The target was a helix-turn-helix domain-containing protein from Rhodospirillales, possibly a single domain of a longer chain, and the binder was an 89-residue helical minibinder.

Target sequence: MQKDINDRLAYGISQAVKATSVGRSKLYQEIKAGRLKTFKVGTRTLIATEDLSAWLSDYRSAGVETTA

Starting binder sequence: SEEEANAANLKQLADTSPELFKNMSIDLMEEPEILERVLKKLIKMDPKKAKKIIKKMKKIAKKLAKKDPKYKESLKIVKKAEKEAKAAS

Predicted complex (target, then binder):
């Protein structure tokens, strides 16, 4: 069985821009604010797939939350 | 524009978070075409601050290019931008 091309374990910043359609500037603002976790391997800044997904999920959930 | 927003981020990070400034600088150096556009916007927006920021980026780019030739193009772009920033400031 062959896995989907979306089985990657982590994203570089450029890959995260492509995968999310969120601009590089917004991603760095979220990293600065601490809302998007990152880590380093050598000089590379990486975002774990689960952290990128959770970050996006928080935005999607904010859109559907109501008090009514 | 996205390039204007990236230039503004570099400017802010240079003052507030040296670690993130370095990380963003290295990430831009992976994309020479994006790097060049962002540095042109930075110079246009604030020439004096751009000169200081680009000098810091040049130090980073020199260290990277010594270890990995893929950064040589970005080093050339940063050196060119430093000359342009000096002329504009």

The site on the target took in helical residues I13, S14, R24, S25, Y28, Q29, I31 and K32, strand residues K40, R44 and T45, and loop residue T43. The binder faced it mainly with its first two helices. All structures and binding effects here came from computation, not experiment. Each mutant was built on the running best, initially the starting design, and compared with it.

In the D27H/L64V mutant, predicted recognition of the target was far poorer. Binder D27, on helix 2, had packed against target I13 and formed a salt bridge with R24, while L64 on helix 4 only grazed target T43. No reliable pose emerged. Histidine lacks aspartate's negative charge, so losing the bridge was a plausible cause.

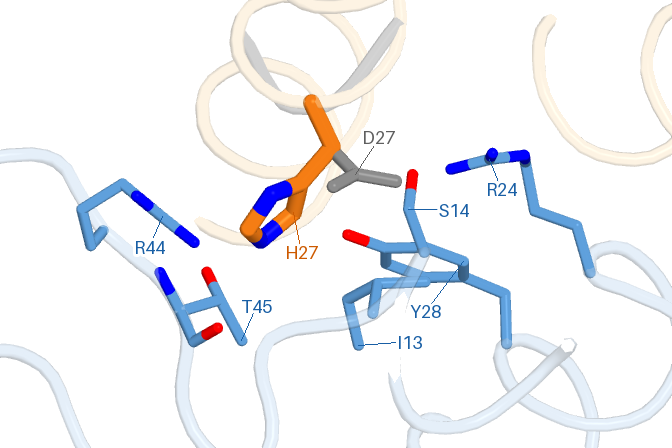
D27H, overlaid on the earlier pose near target I13 and R24, with the old side chain gray, the new one orange and target residues blue. In every panel, a dashed line is a polar contact in that particular model; the text goes by what most predictions agree on, which may be fewer bonds.

Q12H with D27Y produced much looser predicted binding than the running best. Binder Q12, on helix 1, had hydrogen-bonded to target K32, and D27 again gave up its charge, this time for a bulky ring. The complex could not be modelled with confidence, and either edit might have been responsible.

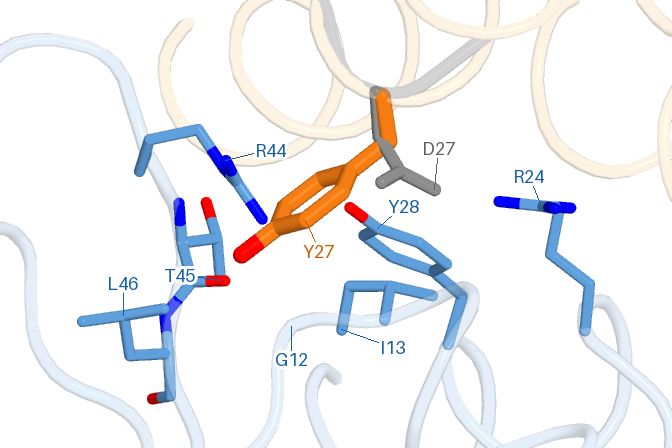
D27Y, overlaid on the earlier pose near target I13, R24 and Y28.

As a result of N9L and M24W, a great deal of predicted affinity was lost. Binder N9 on helix 1 had hydrogen-bonded to the backbone of target S25, and M24 on helix 2 had rested on target Y28. Leucine's side chain cannot make that bond, and tryptophan may have been too large, but with no dependable pose both remained guesses.

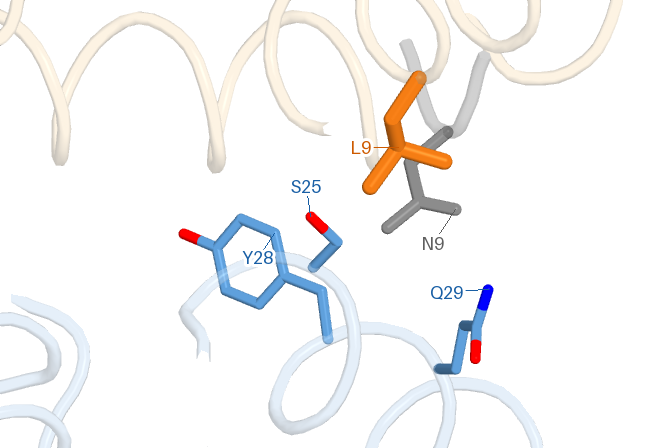
N9L beside target S25, Y28 and Q29.

For the A5S/D27L mutant, the computed result was a large loss in binding relative to the running best, with no settled placement. Binder A5 on helix 1 had only brushed target S25. Leucine at 27 is close to aspartate in shape but uncharged, which again suggested that target R24 needed an acidic partner.

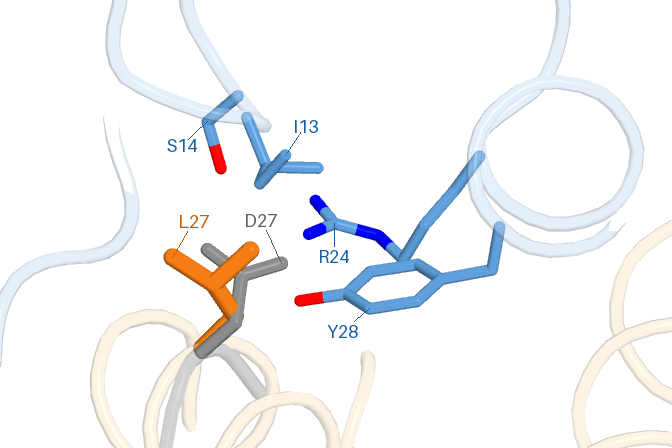
D27L, overlaid on the earlier pose near target I13, S14 and R24.

With Q12K and E31N, predicted binding came out far weaker than for the running best. Binder Q12 had bonded to target K32, and E31, in the loop after helix 2, to target S14. The pose became uncertain. Lysine at 12 could have repelled K32, and the shorter, neutral asparagine may not have reached S14.

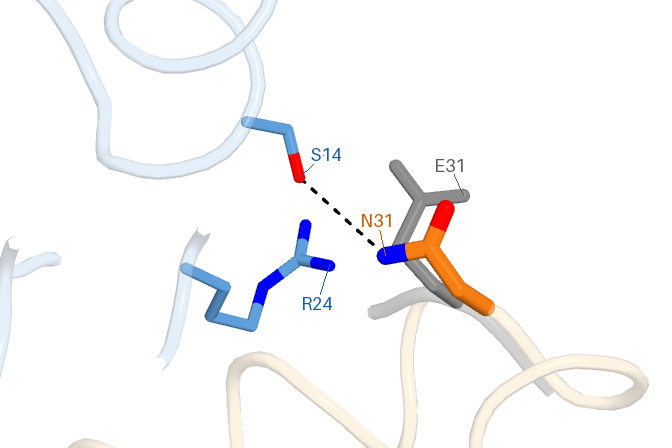
E31N near target S14 and R24.

In the A5E/L64T mutant, modelled recognition was poorer, and no trustworthy pose was found. Binder A5 and L64 had lain at the margins of target S25 and T43, respectively. Such light contacts did not explain the drop.

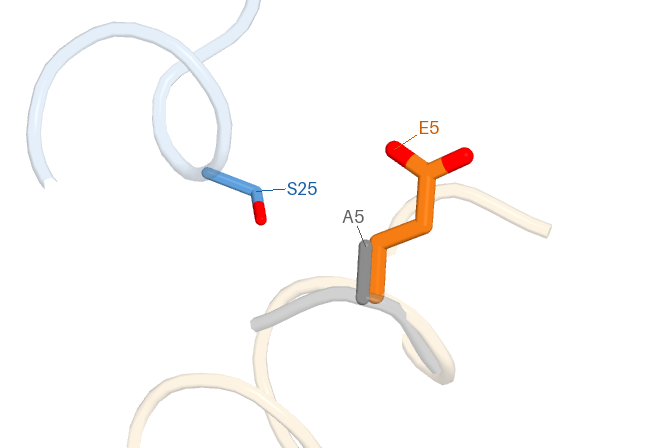
A5E next to target S25.

M24E plus E31S, compared with the running best, gave much looser computed binding. Binder M24 had covered part of target Y28, and E31 had bonded to target S14. Without a clear pose, one could only infer that a charge was unwelcome against the aromatic ring, that serine was too short, or both.

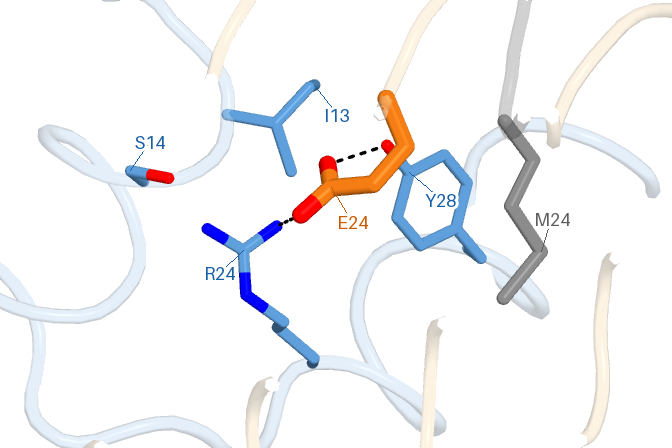
M24E among target I13, S14, R24 and Y28.

Predicted affinity fell sharply as a result of N9Y and M24P, leaving no credible bound arrangement. Tyrosine put a rigid ring where binder N9 had met the backbone of target S25. Proline removed the methionine that lay on target Y28 and, having no backbone NH, probably distorted helix 2 as well.

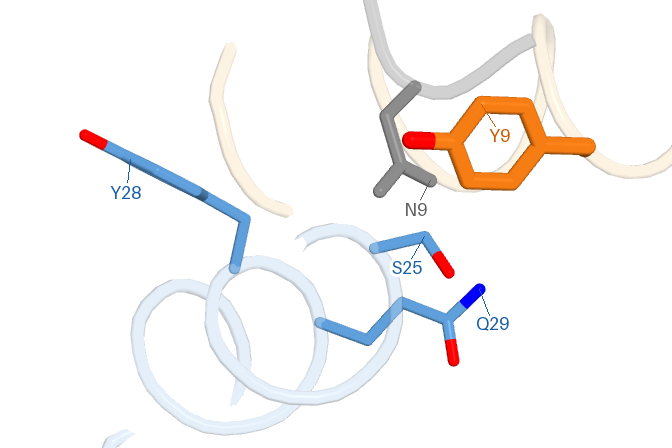
N9Y, overlaid on the earlier pose near target S25, Y28 and Q29.

For the N6D/N23D mutant, the predicted result was a gain in binding over the running best. On helix 1, binder N6 had packed on target R24 and S25 and bonded to the S25 backbone. D6 kept the R24 packing and that bond, added a salt bridge to R24 and bonded further with S25. On helix 2, N23 had packed on and hydrogen-bonded to target K40, whereas D23 formed a salt bridge with it and bonded through its backbone to Y28.

Elsewhere, binder E2 lost much of its hold around target G23 to S25, while binder A5, T16 and M24 picked up contacts with target S25, K32 and R24, respectively. Both edits added negative charge beside a basic residue without adding bulk, which likely explained the gain, though their shares were unknown. This became the running best.

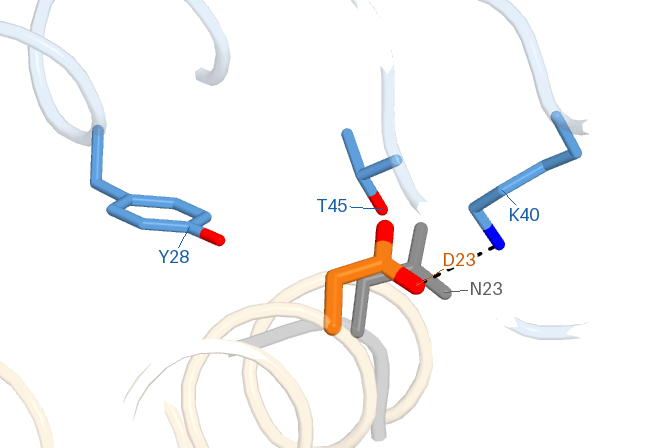
N23D with target Y28, K40 and T45.

With E2V and L20H, binding was predicted to be far weaker than for the running best. Binder E2 by now only skimmed target G23 and R24, but L20 on helix 2 had packed against target I31 and K32. No firm pose was obtained. A polar histidine probably made a poor partner for isoleucine and the hydrocarbon stem of lysine.

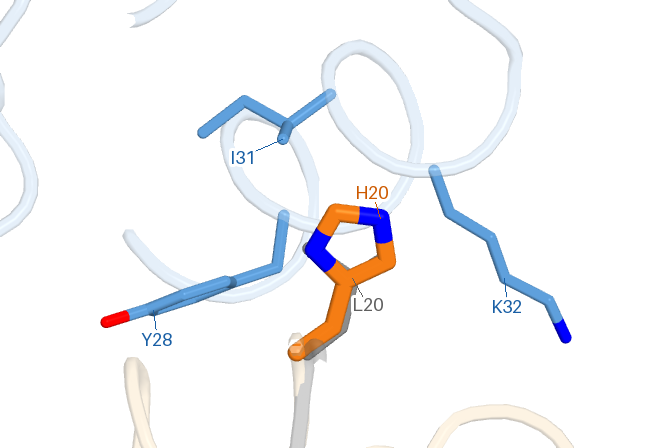
L20H facing target Y28, I31 and K32.

In the D6E/D27E mutant, computed recognition was far poorer, with no convincing placement. Both binder aspartates had formed salt bridges with target R24, with D6 also bonding to target S25 and D27 to S14. The edits kept the charge and only lengthened each side chain by a methylene, so at least one position seemed to demand aspartate's short reach.

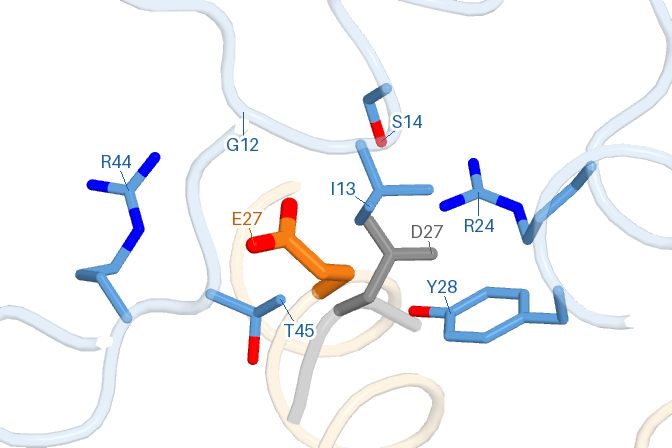
D27E near target I13, S14 and R24.

M24F with I34M produced predicted binding roughly equivalent to that of the running best. Binder F24 packed on target R24 and Y28 as methionine had, although the backbone bond to Y28 disappeared. Position 34, on helix 3, stayed at the fringe of R24. Binder D23 gained packing on Y28, while D6 lost its R24 packing and its bond to the S25 backbone. Phenylalanine appeared to be tolerated, but neither edit was kept.

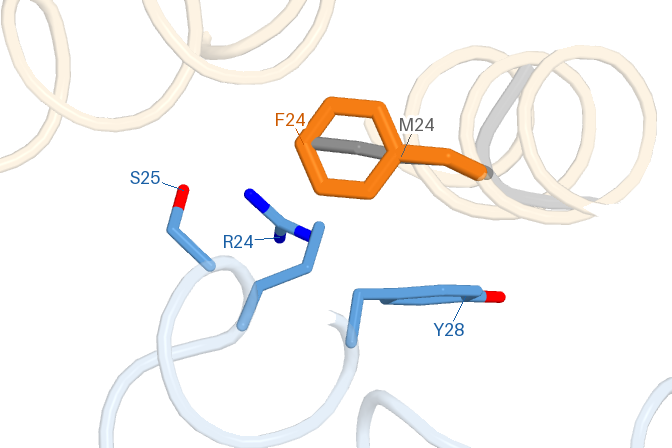
M24F against target R24, S25 and Y28.

As a result of E30K and Y71H, some predicted affinity was lost. Binder E30 on helix 2 had formed a salt bridge with target R44, and K30 put a positive charge beside that arginine instead. Position 71, on helix 5, had no lasting target contact in either form, so the charge reversal was the likelier cause.

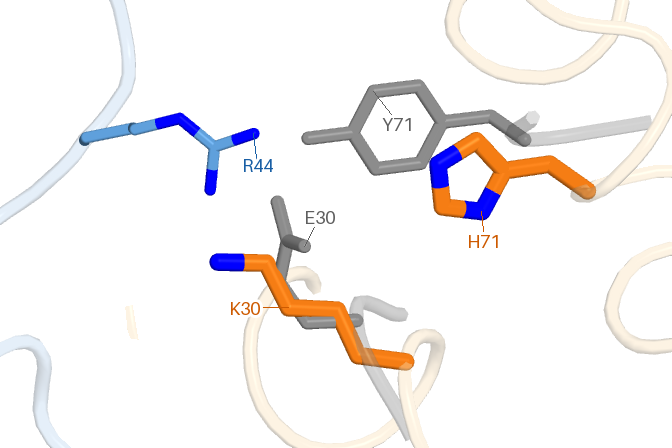
E30K and Y71H, shown with target R44.

The L13Q/K70F mutant showed a loss in modelled binding relative to the running best. Binder L13 on helix 1 had only grazed target K32, and Q13 hydrogen-bonded to it. F70 on helix 5 removed a positive charge near target R44 and made no steady contact. Both looked helpful on paper, but binder M24 lost its packing on target R24. Giving up a nonpolar residue at 13 may have unsettled the interface, though the contacts left the reason unclear.

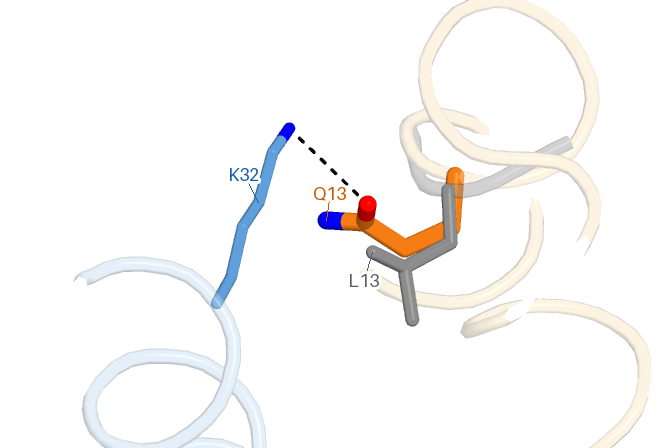
L13Q beside target K32.

With L20Q and M24V, predicted binding came out much weaker than for the running best, and the pose was undetermined. Glutamine made binder position 20 polar where leucine had covered target I31 and K32. Valine, short and less suited to helices, probably could not span target R24 and Y28 as M24 had.

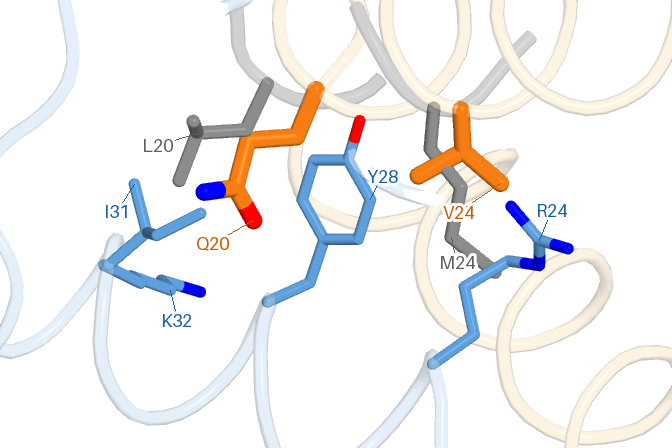
L20Q and M24V with target R24, Y28, I31 and K32.

In the T16Q/L20W mutant, predicted recognition was far poorer. Binder T16 on helix 1 had hydrogen-bonded to target K32, beside the L20 contact with I31 and K32. No dependable complex emerged. Glutamine could in principle still bond to lysine, so suspicion fell on tryptophan, which may have been too big for leucine's place.

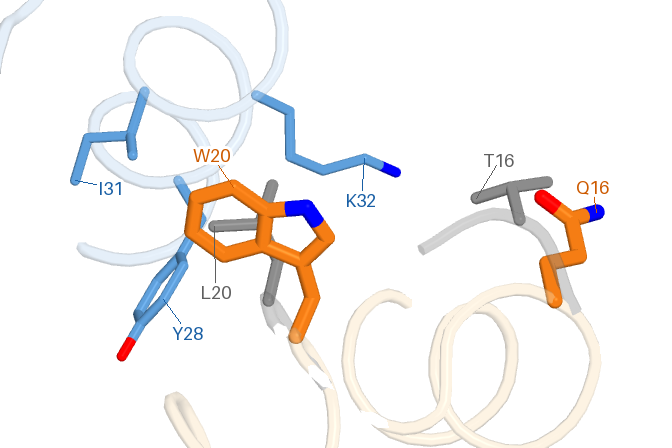
L20W and T16Q with target Y28, I31 and K32.

E3D with T16E, compared with the running best, produced tighter predicted binding. Binder position 3 on helix 1 had no steady target contact before or after. E16 replaced threonine's hydrogen bond to target K32 with a salt bridge, the probable source of the gain. Meanwhile binder D27 traded its target S14 side-chain bond and R24 salt bridge for a bond to Y28, so that bridge was not essential in every setting. Both edits were carried forward.

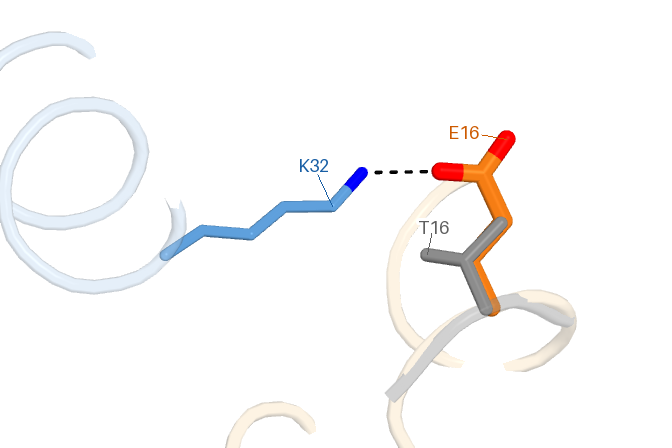
T16E beside target K32.

As a result of E2D and D23G, much of the computed affinity was lost. Binder position 2 merely gave up a glancing contact with target G23. Glycine at binder position 23 kept the backbone bond to target Y28 but lost the packing on that ring and the salt bridge to K40. Those losses, perhaps with a more flexible helix 2, were the likely explanation.

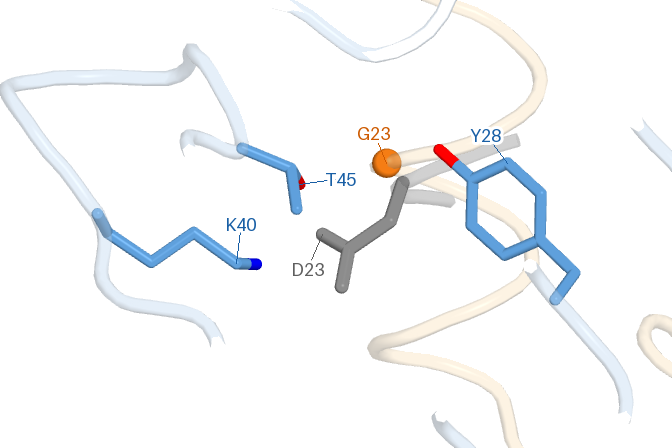
D23G near target Y28, K40 and T45.

For the N9M/K70M mutant, the predicted result was a large gain in binding over the running best. Binder N9 had packed on target S25 and bonded to its backbone. M9 gave up the bond but lay across S25, Y28 and Q29. M70 removed the like charge near target R44 without making a steady contact. Binder D27 regained its salt bridge to target R24, while A5 and D6 lost some hydrogen bonding to S25.

Methionine's long, flexible chain probably fitted this surface better than asparagine, although K70M may have contributed. Leucine and tyrosine at 9 had each come with a drastic edit at 24, so their own suitability remained unknown. Both methionines were kept.

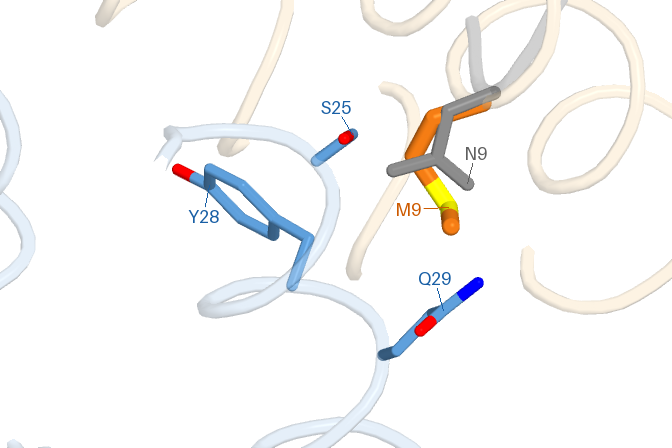
N9M against target S25, Y28 and Q29.

That mutant was the overall best. It carried E3D, N6D, N9M, T16E, N23D and K70M, had a confidently modelled interface, and was predicted to bind far better than the start.

Final binder sequence: SEDEADAAMLKQLADESPELFKDMSIDLMEEPEILERVLKKLIKMDPKKAKKIIKKMKKIAKKLAKKDPMYKESLKIVKKAEKEAKAAS

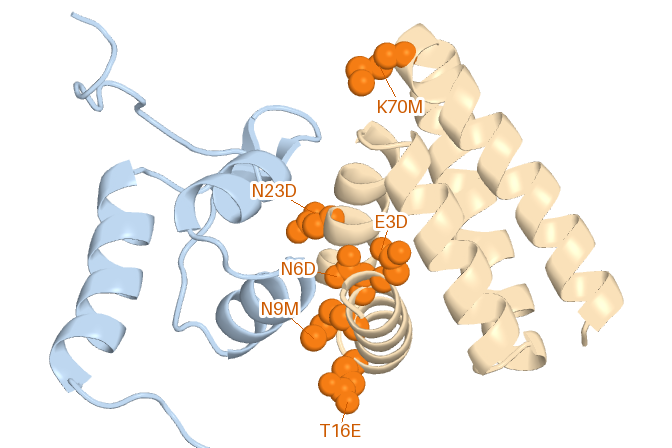
The whole final complex, with the target pale blue, the binder pale orange and side chains that differ from the start as orange spheres.

Overall, the predictions favored nonpolar packing surrounded by acids matched to the target's basic residues. Binder D6 and D27 paired with target R24, E16 with K32, D23 with K40 and E30 with R44, while D27 and E31 bonded to target S14. For packing, the models favored methionine at binder position 9 and methionine or phenylalanine at 24, both against target Y28, and leucine at 20 against target I31 and K32. Binder L13 on target Y28, L28 on R24, and I26 and L64 on T43 completed the surface.

Since edits always came in pairs, the cautions were inferences too. The predictions argued against positive charges facing target K32 or R44, removing the acid at binder position 23 or 27, and lengthening both aspartates at 6 and 27. They also disfavored polar or oversized residues at 20, and charged, short, very bulky or helix-breaking ones at 24.